# Mutating an antibody Fv against a DUF1330 domain-containing protein

Target, a DUF1330 domain-containing protein from the Bacteroidota/Chlorobiota group: MIYWTQLIYVREGQEEVFHQFEDVVIPLIETYNGRLLFRIRPTEDSYIGQPIEKPYEVHLVEFDTEQDFIAFSHDESRKQFLPLKEQSVETSILIQGVRL

Starting heavy and light chains, each numbered sequentially: VH: QVQLQQSGGGSVKPGGSLKLSCSASGFLIFTNRMSWVRQTPEKRLEWVASMFELESEYYPDTVKGRFTISRDTVKNIVYLQMSSLRSEDTAMYYCVRKLFYLDYWGQGTTVTVSS VL: DVLLTQTPLSLPVSLGEQASISCRSSQSLLLSGGVAYLEWYLQKPGQSPKLLIYKVSKRASGVPDRFSGSGSGTDFTLKISRVEAEDLGIYYCFQNNYGLLTFGGGTKLEIK

Predicted starting complex, target first:
């Protein structure tokens, strides 16, 4: 099992474009032996700590193998919609981990 | 701290090839947005390649098909493979990290393409 | 494709004088949330570029308040209220909408 935590920073006013991207790519996770375990949009009230800026969304994703994740990342449907990601996503922070 | 150490530049004839290297310390290139930006002799900054999240690659039309960005996640190195080089590719090449902005730049590597 | 046009290309100044640099975008950089994503970088002699301003008007950490950015839509300005010797170098505006990184042509700030 391999785990990805993604902190996603969306450009102000581009949230609907980002959701369009998510509508395409999130369902693909399961076709590559992955699972979206956790997805949250932190609110101002729920964001207690700094020093990093509050992300727009936080994802926790599990894949059976690194090869499954790599195959997901190269999916042709996902590549077709990357313009929506680059229009809407300011940046993201990716953290790879394993369950101890 | 974060450092980007570049190597691999030099002089080549038109039509030649070079591979630039950028070794990162203080962060993992695998999980970061990395770009190559060149500075021409006229001091113009020109973007030439990016590798972003989930191995997405981006190129301007000026180099598409001739330049390839790649990486070695074990050695923590990002590469720029340049082929079919032209005189207008003569520049100082920087590898650059983008988190919220272009926050870390390598020291630069000179590429000269001339007869 | 977004083109960024900087003027002037060369800006000779005396120390202590105000400097003003213009950046014009071929397309509006203003997003529906009312925020534009334009950055300014300074490259001092012998150094790599360093961030001065992001999101049009926000100073990066450690940037003196004599630097200010303004504008919206297609027209942006960087001002230096009192030029100091350490401010000499080449200034670039920058945008990265849609994963395409675009720099202005550069403005060299130099002593008269």
């Amino acid at each position: 099992m391999i785990y990805w935590t993604q902190l996603i920073y969306v450009r102000e006013g581009q949230e609907e474009v980002f959701h369009q991207f998510e509508d395409v790519v999130i369902p693909l996770i399961e076709t590559y032996n992955g699972r979206l375990l956790f997805r949250i949009r932190p609110t101002e009230d729920s964001y207690i700590g700094q020093p990093i800026e509050k992300p727009y969304e936080v994802h926790l994703v599990e894949f059976d193998t690194e090869q499954d994740f790599i195959a997901f990342s190269h999916d042709e449907s996902r590549k077709q919609f990357l313009p929506l990601k680059e229009q809407s996503v300011e940046t993201s922070i990716l953290i790879q981990g394993v369950r101890l | 701290q974060v450092q980007l150490q570049q190597s691999g530049g030099g002089s080549v004839k038109p039509g030649g090839s070079l591979k630039l290297s950028c070794s990162a310390s203080g962060f993992l290139i695998f999980t970061n947005r990395m770009s190559w930006v060149r500075q021409t002799p006229e001091k113009r900054l020109e973007w030439v390649a990016s590798m972003f999240e989930l191995e997405s690659e981006y190129y301007p039309d000026t180099v598409k098909g001739r330049f390839t960005i790649s990486r070695d996640t074990v050695k923590n190195i990002v590469y720029l493979q340049m082929s079919s080089l032209r005189s207008e590719d003569t520049a100082m090449y920087y590898c650059v990290r983008k988190l919220f902005y272009l926050d870390y730049w390598g020291q630069g590597t000179t590429v000269t393409v001339s007869s | 494709d977004v083109l960024l046009t900087q003027t002037p290309l060369s800006l000779p100044v005396s120390l202590g004088e105000q400097a003003s640099i213009s950046c014009r975008s071929s397309q509006s950089l203003l997003l529906s949330g009312g925020v534009a994503y334009l950055e300014w970088y300074l490259q001092k002699p012998g150094q790599s570029p360093k961030l001065l301003i992001y999101k049009v008007s926000k100073r990066a950490s450690g940037v003196p308040d004599r630097f200010s950015g303004s504008g919206s839509g297609t027209d942006f300005t960087l001002k230096i209220s009192r030029v100091e010797a350490e401010d000499l170098g080449i200034y670039y505006c920058f945008q990265n909408n849609y994963g395409l990184l675009t720099f202005g042509g550069g403005t060299k700030l130099e002593i008269k």

Every structure described here, and every gain or loss in binding, is a computational estimate rather than a measurement.

## Variant 1

The heavy chain changes T to L at position 31 and L to Y at position 54. T31 rests against target L94, and L54 against target F69 and R78. This form is predicted to perform worse than the starting design, which remains the current lead.

The larger side chains add contacts, L31 with target W4 and Y54 with target S73, while light L31 loses target Q14. Extra bulk here may shift the fit elsewhere.

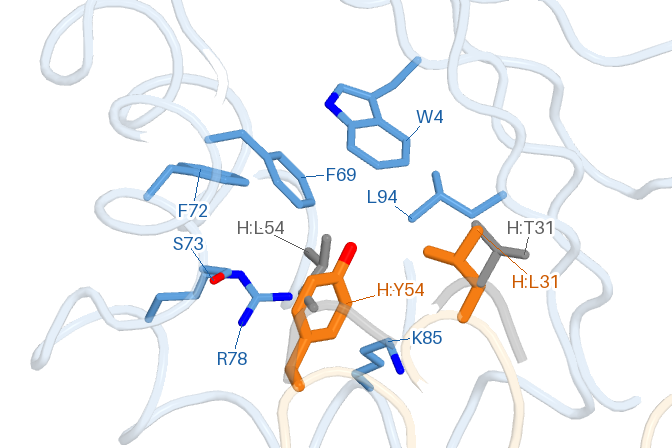
Heavy L to Y at position 54 and T to L at position 31 near target W4, F69, R78 and L94, with old side chains gray, new ones orange and target residues blue. Here and below, any dashes link polar atoms that lie close in one sampled model; only those that persist from model to model count as bonds in the text.

## Variant 2

The light chain changes L to Y at position 31 and N to L at position 97. L31 lies against target R11 and Q14, and N97 hydrogen-bonds to R11. Predicted affinity falls relative to the current lead.

The complex cannot be modelled reliably, so contacts offer no explanation.

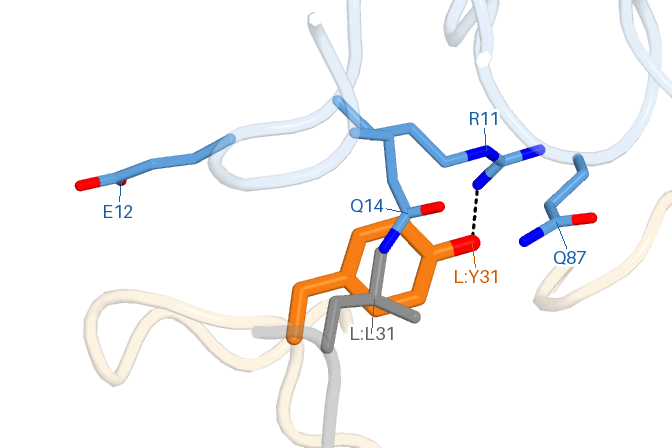
Light L to Y at position 31, with target R11, E12 and Q14.

## Variant 3

The mutations are heavy E to Q at position 53, heavy L to Q at position 99 and light S to R at position 32. Heavy E53 forms a salt bridge with target K85 and hydrogen bonds with target S92. The L99 backbone bonds to target T91, and S32 to the backbone of target G13. Modelled binding is weaker than that of the current lead.

Q53 keeps the S92 bonds but cannot form the salt bridge, and R32 only grazes the target loop. These losses may outweigh a new side-chain bond from Q99 to T91.

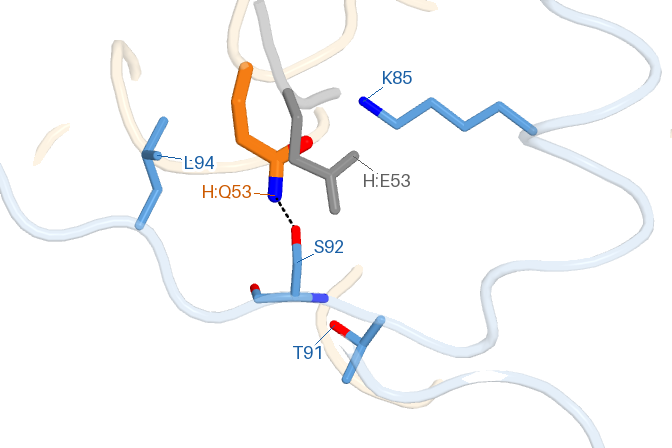
Heavy E to Q at position 53, with target K85, S92 and L94.

## Variant 4

The light chain changes G to R at position 33, Y to R at position 37 and Y to H at position 98. G33 skims target E12 and G13. Y37 lies against target R11 and E90 and bonds to the E12 backbone, while Y98 touches target Q87 and pairs backbones with target E86. The variant is predicted to bind far more loosely than the current lead.

No dependable binding arrangement emerges. Placing positive charge near target R11 while removing two tyrosines is a plausible cause.

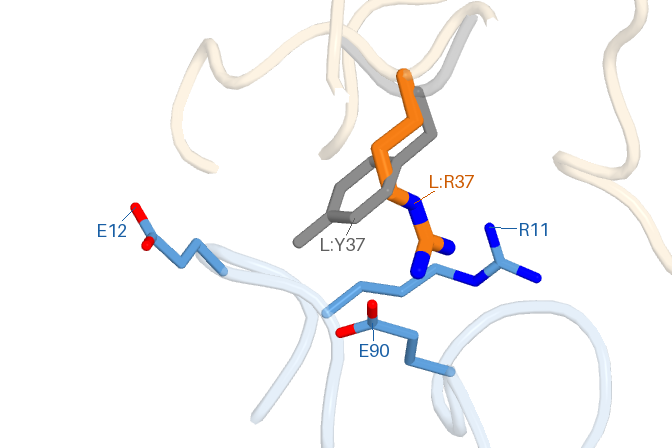
Light Y to R at position 37, laid onto the earlier design's pose, with target R11, E12 and E90.

## Variant 5

This variant combines heavy E to W at position 53 with light K to N at position 55 and N to D at position 97. Heavy E53 engages target K85 and S92, K55 brushes target E90, and N97 bonds to target R11. The calculations suggest weaker binding than the current lead's.

W53 reaches target W4, Q6, F69 and L94 but gives up the polar contacts, and neither new light residue holds the target. Heavy R33 also loses its salt bridge to target E86. The added hydrophobic contact apparently does not compensate.

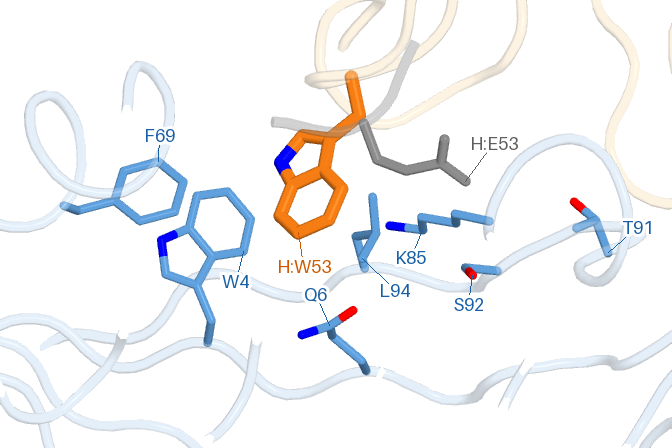
Heavy E to W at position 53, with target W4, Q6, F69, S92 and L94.

## Variant 6

The heavy chain changes F to K at position 30, R to Y at position 33 and F to D at position 52. F30 touches target W4, and F52 target E86. R33 pairs with E86 and bonds to the target E90 backbone, but sits near the like charge of target K85. These mutations are expected to raise affinity greatly, and the variant becomes the current lead.

K30 still lies against W4, while its amine adds a salt bridge to target E66 and a hydrogen bond to target Q96. Y33 only grazes E86 but removes the repulsion with K85. D52, although close to acidic E86, takes over the K85 salt bridge from heavy E53. Better charge matching probably explains the gain, though no single mutation can be credited.

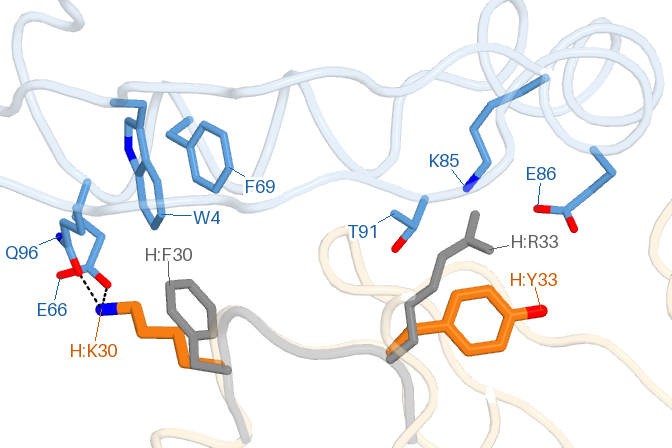
Heavy F to K at position 30 and R to Y at position 33, with target W4, E66, K85, E86 and Q96.

## Variant 7

The light chain changes S to G at position 32 and N to V at position 97. In the current lead, S32 hydrogen-bonds to target G13 and Q14, and N97 scarcely reaches target R11. The new form is predicted to perform better and becomes the current lead.

Neither new residue makes much contact, but the light L31 backbone gains a bond to Q14. Glycine's flexibility may let this CDR-L1 loop settle against the target.

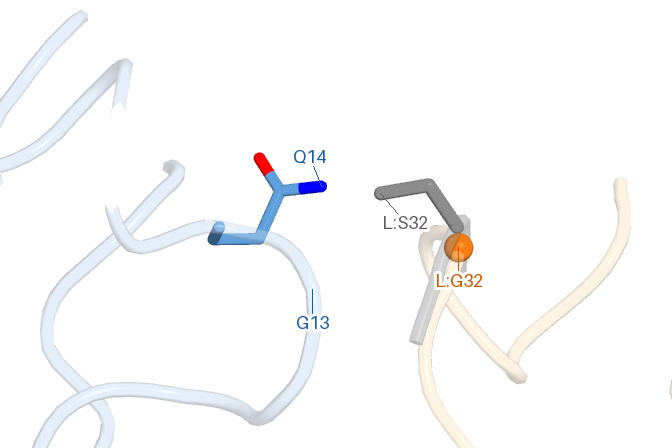
Light S to G at position 32, with target G13 and Q14.

## Variant 8

The mutations are heavy T to I at position 31, where threonine touches target W4 and L94, and light V to T at position 35, where valine touches target E12. Computed affinity falls relative to the current lead.

I31 keeps the same partners, and T35 adds hydrogen bonds to E12. The contacts do not explain the decline.

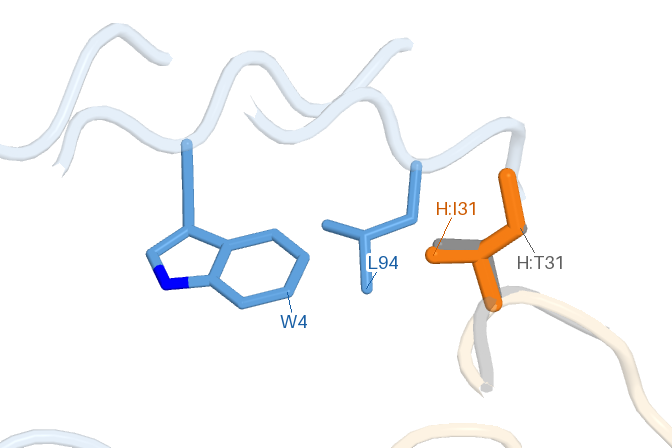
Heavy T to I at position 31, with target W4 and L94.

## Variant 9

The heavy chain changes D to L at position 52 and E to F at position 55. D52 pairs with target K85, and E55 hydrogen-bonds to target H74. Modelled binding is much weaker than that of the current lead.

L52 rests against target E86, and F55 against target S73 and H74, so both trade polar bonds for nonpolar contact. Heavy E53 resumes its salt bridge with K85, but seems a poor substitute for D52.

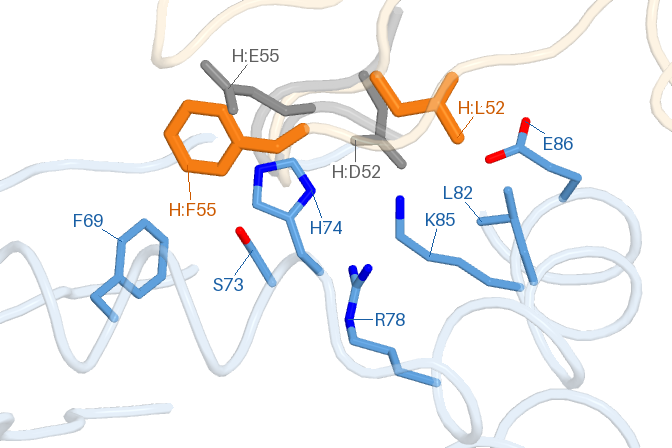
Heavy E to F at position 55 and D to L at position 52, with target S73, H74, K85 and E86.

## Variant 10

This variant combines heavy E to G at position 55, heavy L to H at position 99 and light G to S at position 34. E55 bonds to target H74. L99 and G34 bond only through their backbones, to target T91 and E12 respectively. The variant is predicted to bind more tightly and becomes the current lead.

H99 both hydrogen-bonds to T91 and lies against it, and S34 adds a side-chain bond to E12. Heavy Y33 and F100 gain contact with target E86 and E90 respectively. G55 lets go of H74, which suggests that bond is dispensable.

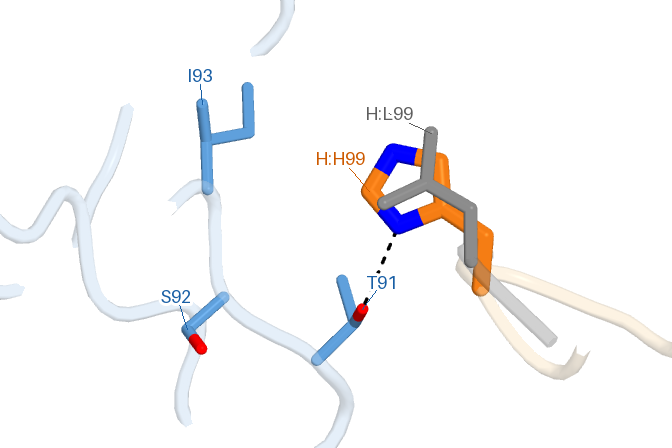
Heavy L to H at position 99, with target T91, S92 and I93.

## Variant 11

The mutations are heavy D to N at position 52, heavy F to M at position 100 and light L to R at position 30. D52 pairs with target K85, F100 covers target Y9, E53, E90 and T91, and L30 has no stable contact. The calculations point to far weaker binding than the current lead's.

M100 retains only Y9 and T91, R30 finds no partner, and heavy Y33 loses target E86. N52 resembles aspartate in shape but cannot form its salt bridge. As in variant 9, heavy E53 steps in without rescuing the design, suggesting that charge at position 52 matters.

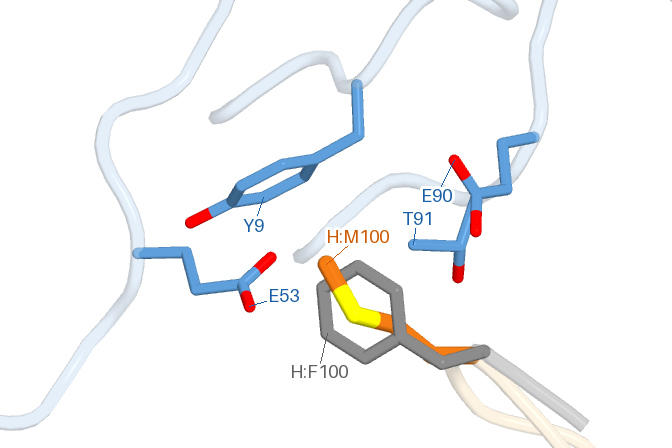
Heavy F to M at position 100, with target Y9, E53, E90 and T91.

## Variant 12

Here the heavy chain changes T to M at position 31 and F to R at position 100, and the light chain Y to N at position 37. T31 touches target W4 and L94, F100 covers the patch around target Y9, and Y37 engages target R11, E12 and E90. These mutations are expected to lower affinity sharply from the current lead.

R100 forms salt bridges with target E53 and E90, but M31 loses W4, N37 disengages, and heavy H99 loses target T91. The new charge pairs apparently cannot replace the close fit of the aromatic rings.

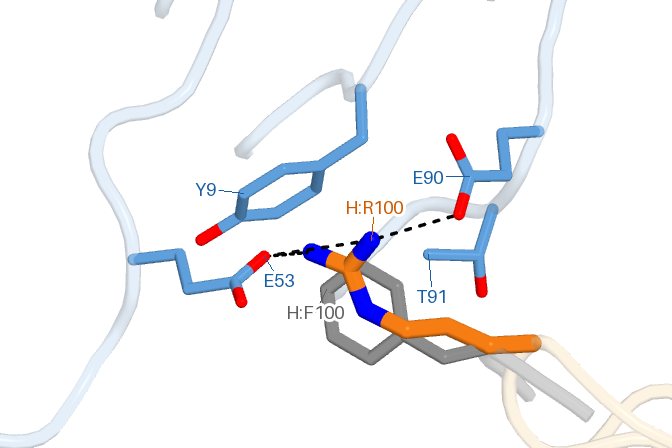
Heavy F to R at position 100, with target Y9, E53, E90 and T91.

## Variant 13

Heavy H to L at position 99 and light S to G at position 34 restore starting residues, replacing side chains bonded to target T91 and E12 respectively. They accompany light G to I at position 99, where glycine skims target E86. This form is predicted to perform worse than the current lead.

Light I99 reaches target P83 and E86, but heavy L99 keeps only a backbone bond, and light G34 and V35 lose their bonds to E12. This supports a role for H99, S34 or both, although the isoleucine could also be responsible.

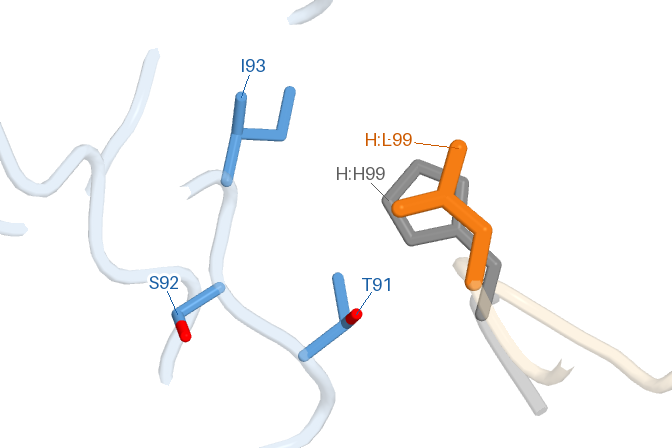
Heavy H to L at position 99, with target T91, S92 and I93.

## Variant 14

The mutations are heavy Y to H at position 33, light L to V at position 31 and light G to R at position 32. Y33 now bonds to target E86, L31 spans target R11 and Q14, and G32 grazes target G13. Predicted affinity falls steeply relative to the current lead.

H33 makes no lasting contact, V31 touches only Q14, and R32 leans on G13. The shorter side chains at heavy 33 and light 31 probably cannot reach as far as their predecessors.

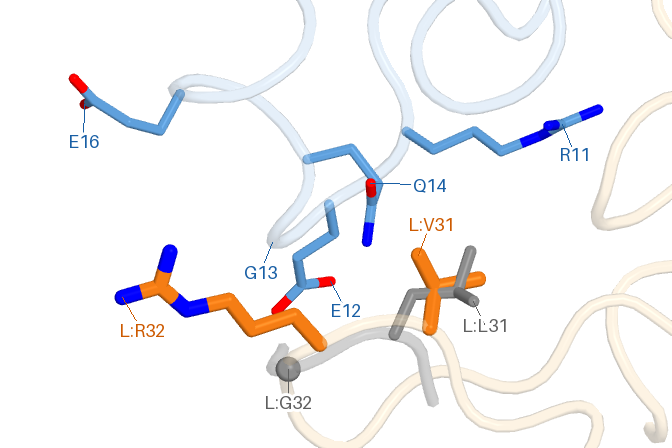
Light L to V at position 31 and G to R at position 32, with target R11, G13 and Q14.

## Variant 15

This variant changes heavy H to W at position 99 and light L to Y at position 31. H99 engages target T91, and L31 target R11 and Q14. Modelled binding is weaker than that of the current lead.

W99 reaches target I93 but holds T91 only through its backbone, and Y31 keeps Q14 but loses R11. The larger rings seem to fit these sites less well.

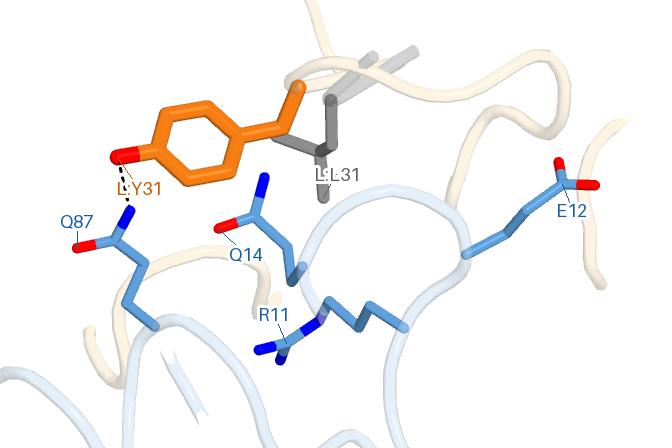
Light L to Y at position 31, with target R11, E12 and Q14.

## What the predictions favor

The best design is variant 10, which carries forward the mutations of variants 6 and 7 and is predicted to bind far better than the starting Fv.

Final sequences: VH: QVQLQQSGGGSVKPGGSLKLSCSASGFLIKTNYMSWVRQTPEKRLEWVASMDELGSEYYPDTVKGRFTISRDTVKNIVYLQMSSLRSEDTAMYYCVRKHFYLDYWGQGTTVTVSS VL: DVLLTQTPLSLPVSLGEQASISCRSSQSLLLGGSVAYLEWYLQKPGQSPKLLIYKVSKRASGVPDRFSGSGSGTDFTLKISRVEAEDLGIYYCFQNVYGLLTFGGGTKLEIK

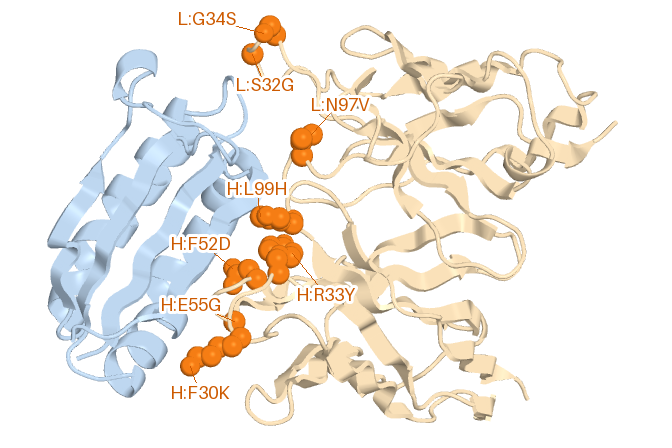
The final complex, with the target pale blue, the binder pale orange and side chains that differ from the start as orange spheres.

Because mutations always come in groups, preferences at single positions are inferences. On the heavy chain, the predictions favor lysine at 30 for target W4, E66 and Q96, an acid at 52 for target K85, and tyrosine at 33 for target E86. Along the target's strands, they favor small threonine at 31 against L94, glutamate at 53 for S92, histidine at 99 for T91 and phenylalanine at 100 against Y9.

On the light chain, the target loop from R11 to Q14 appears to suit leucine at 31, flexible glycine at 32, a small hydrogen-bond donor at 34, tyrosine at 37 and valine at 97.

The changes to avoid are neutralizing heavy D52, replacing heavy F100 or light Y37, enlarging heavy T31, and introducing arginine into CDR-L1. Added bulk and extra salt bridges do not reliably improve predicted binding when they cost existing contacts.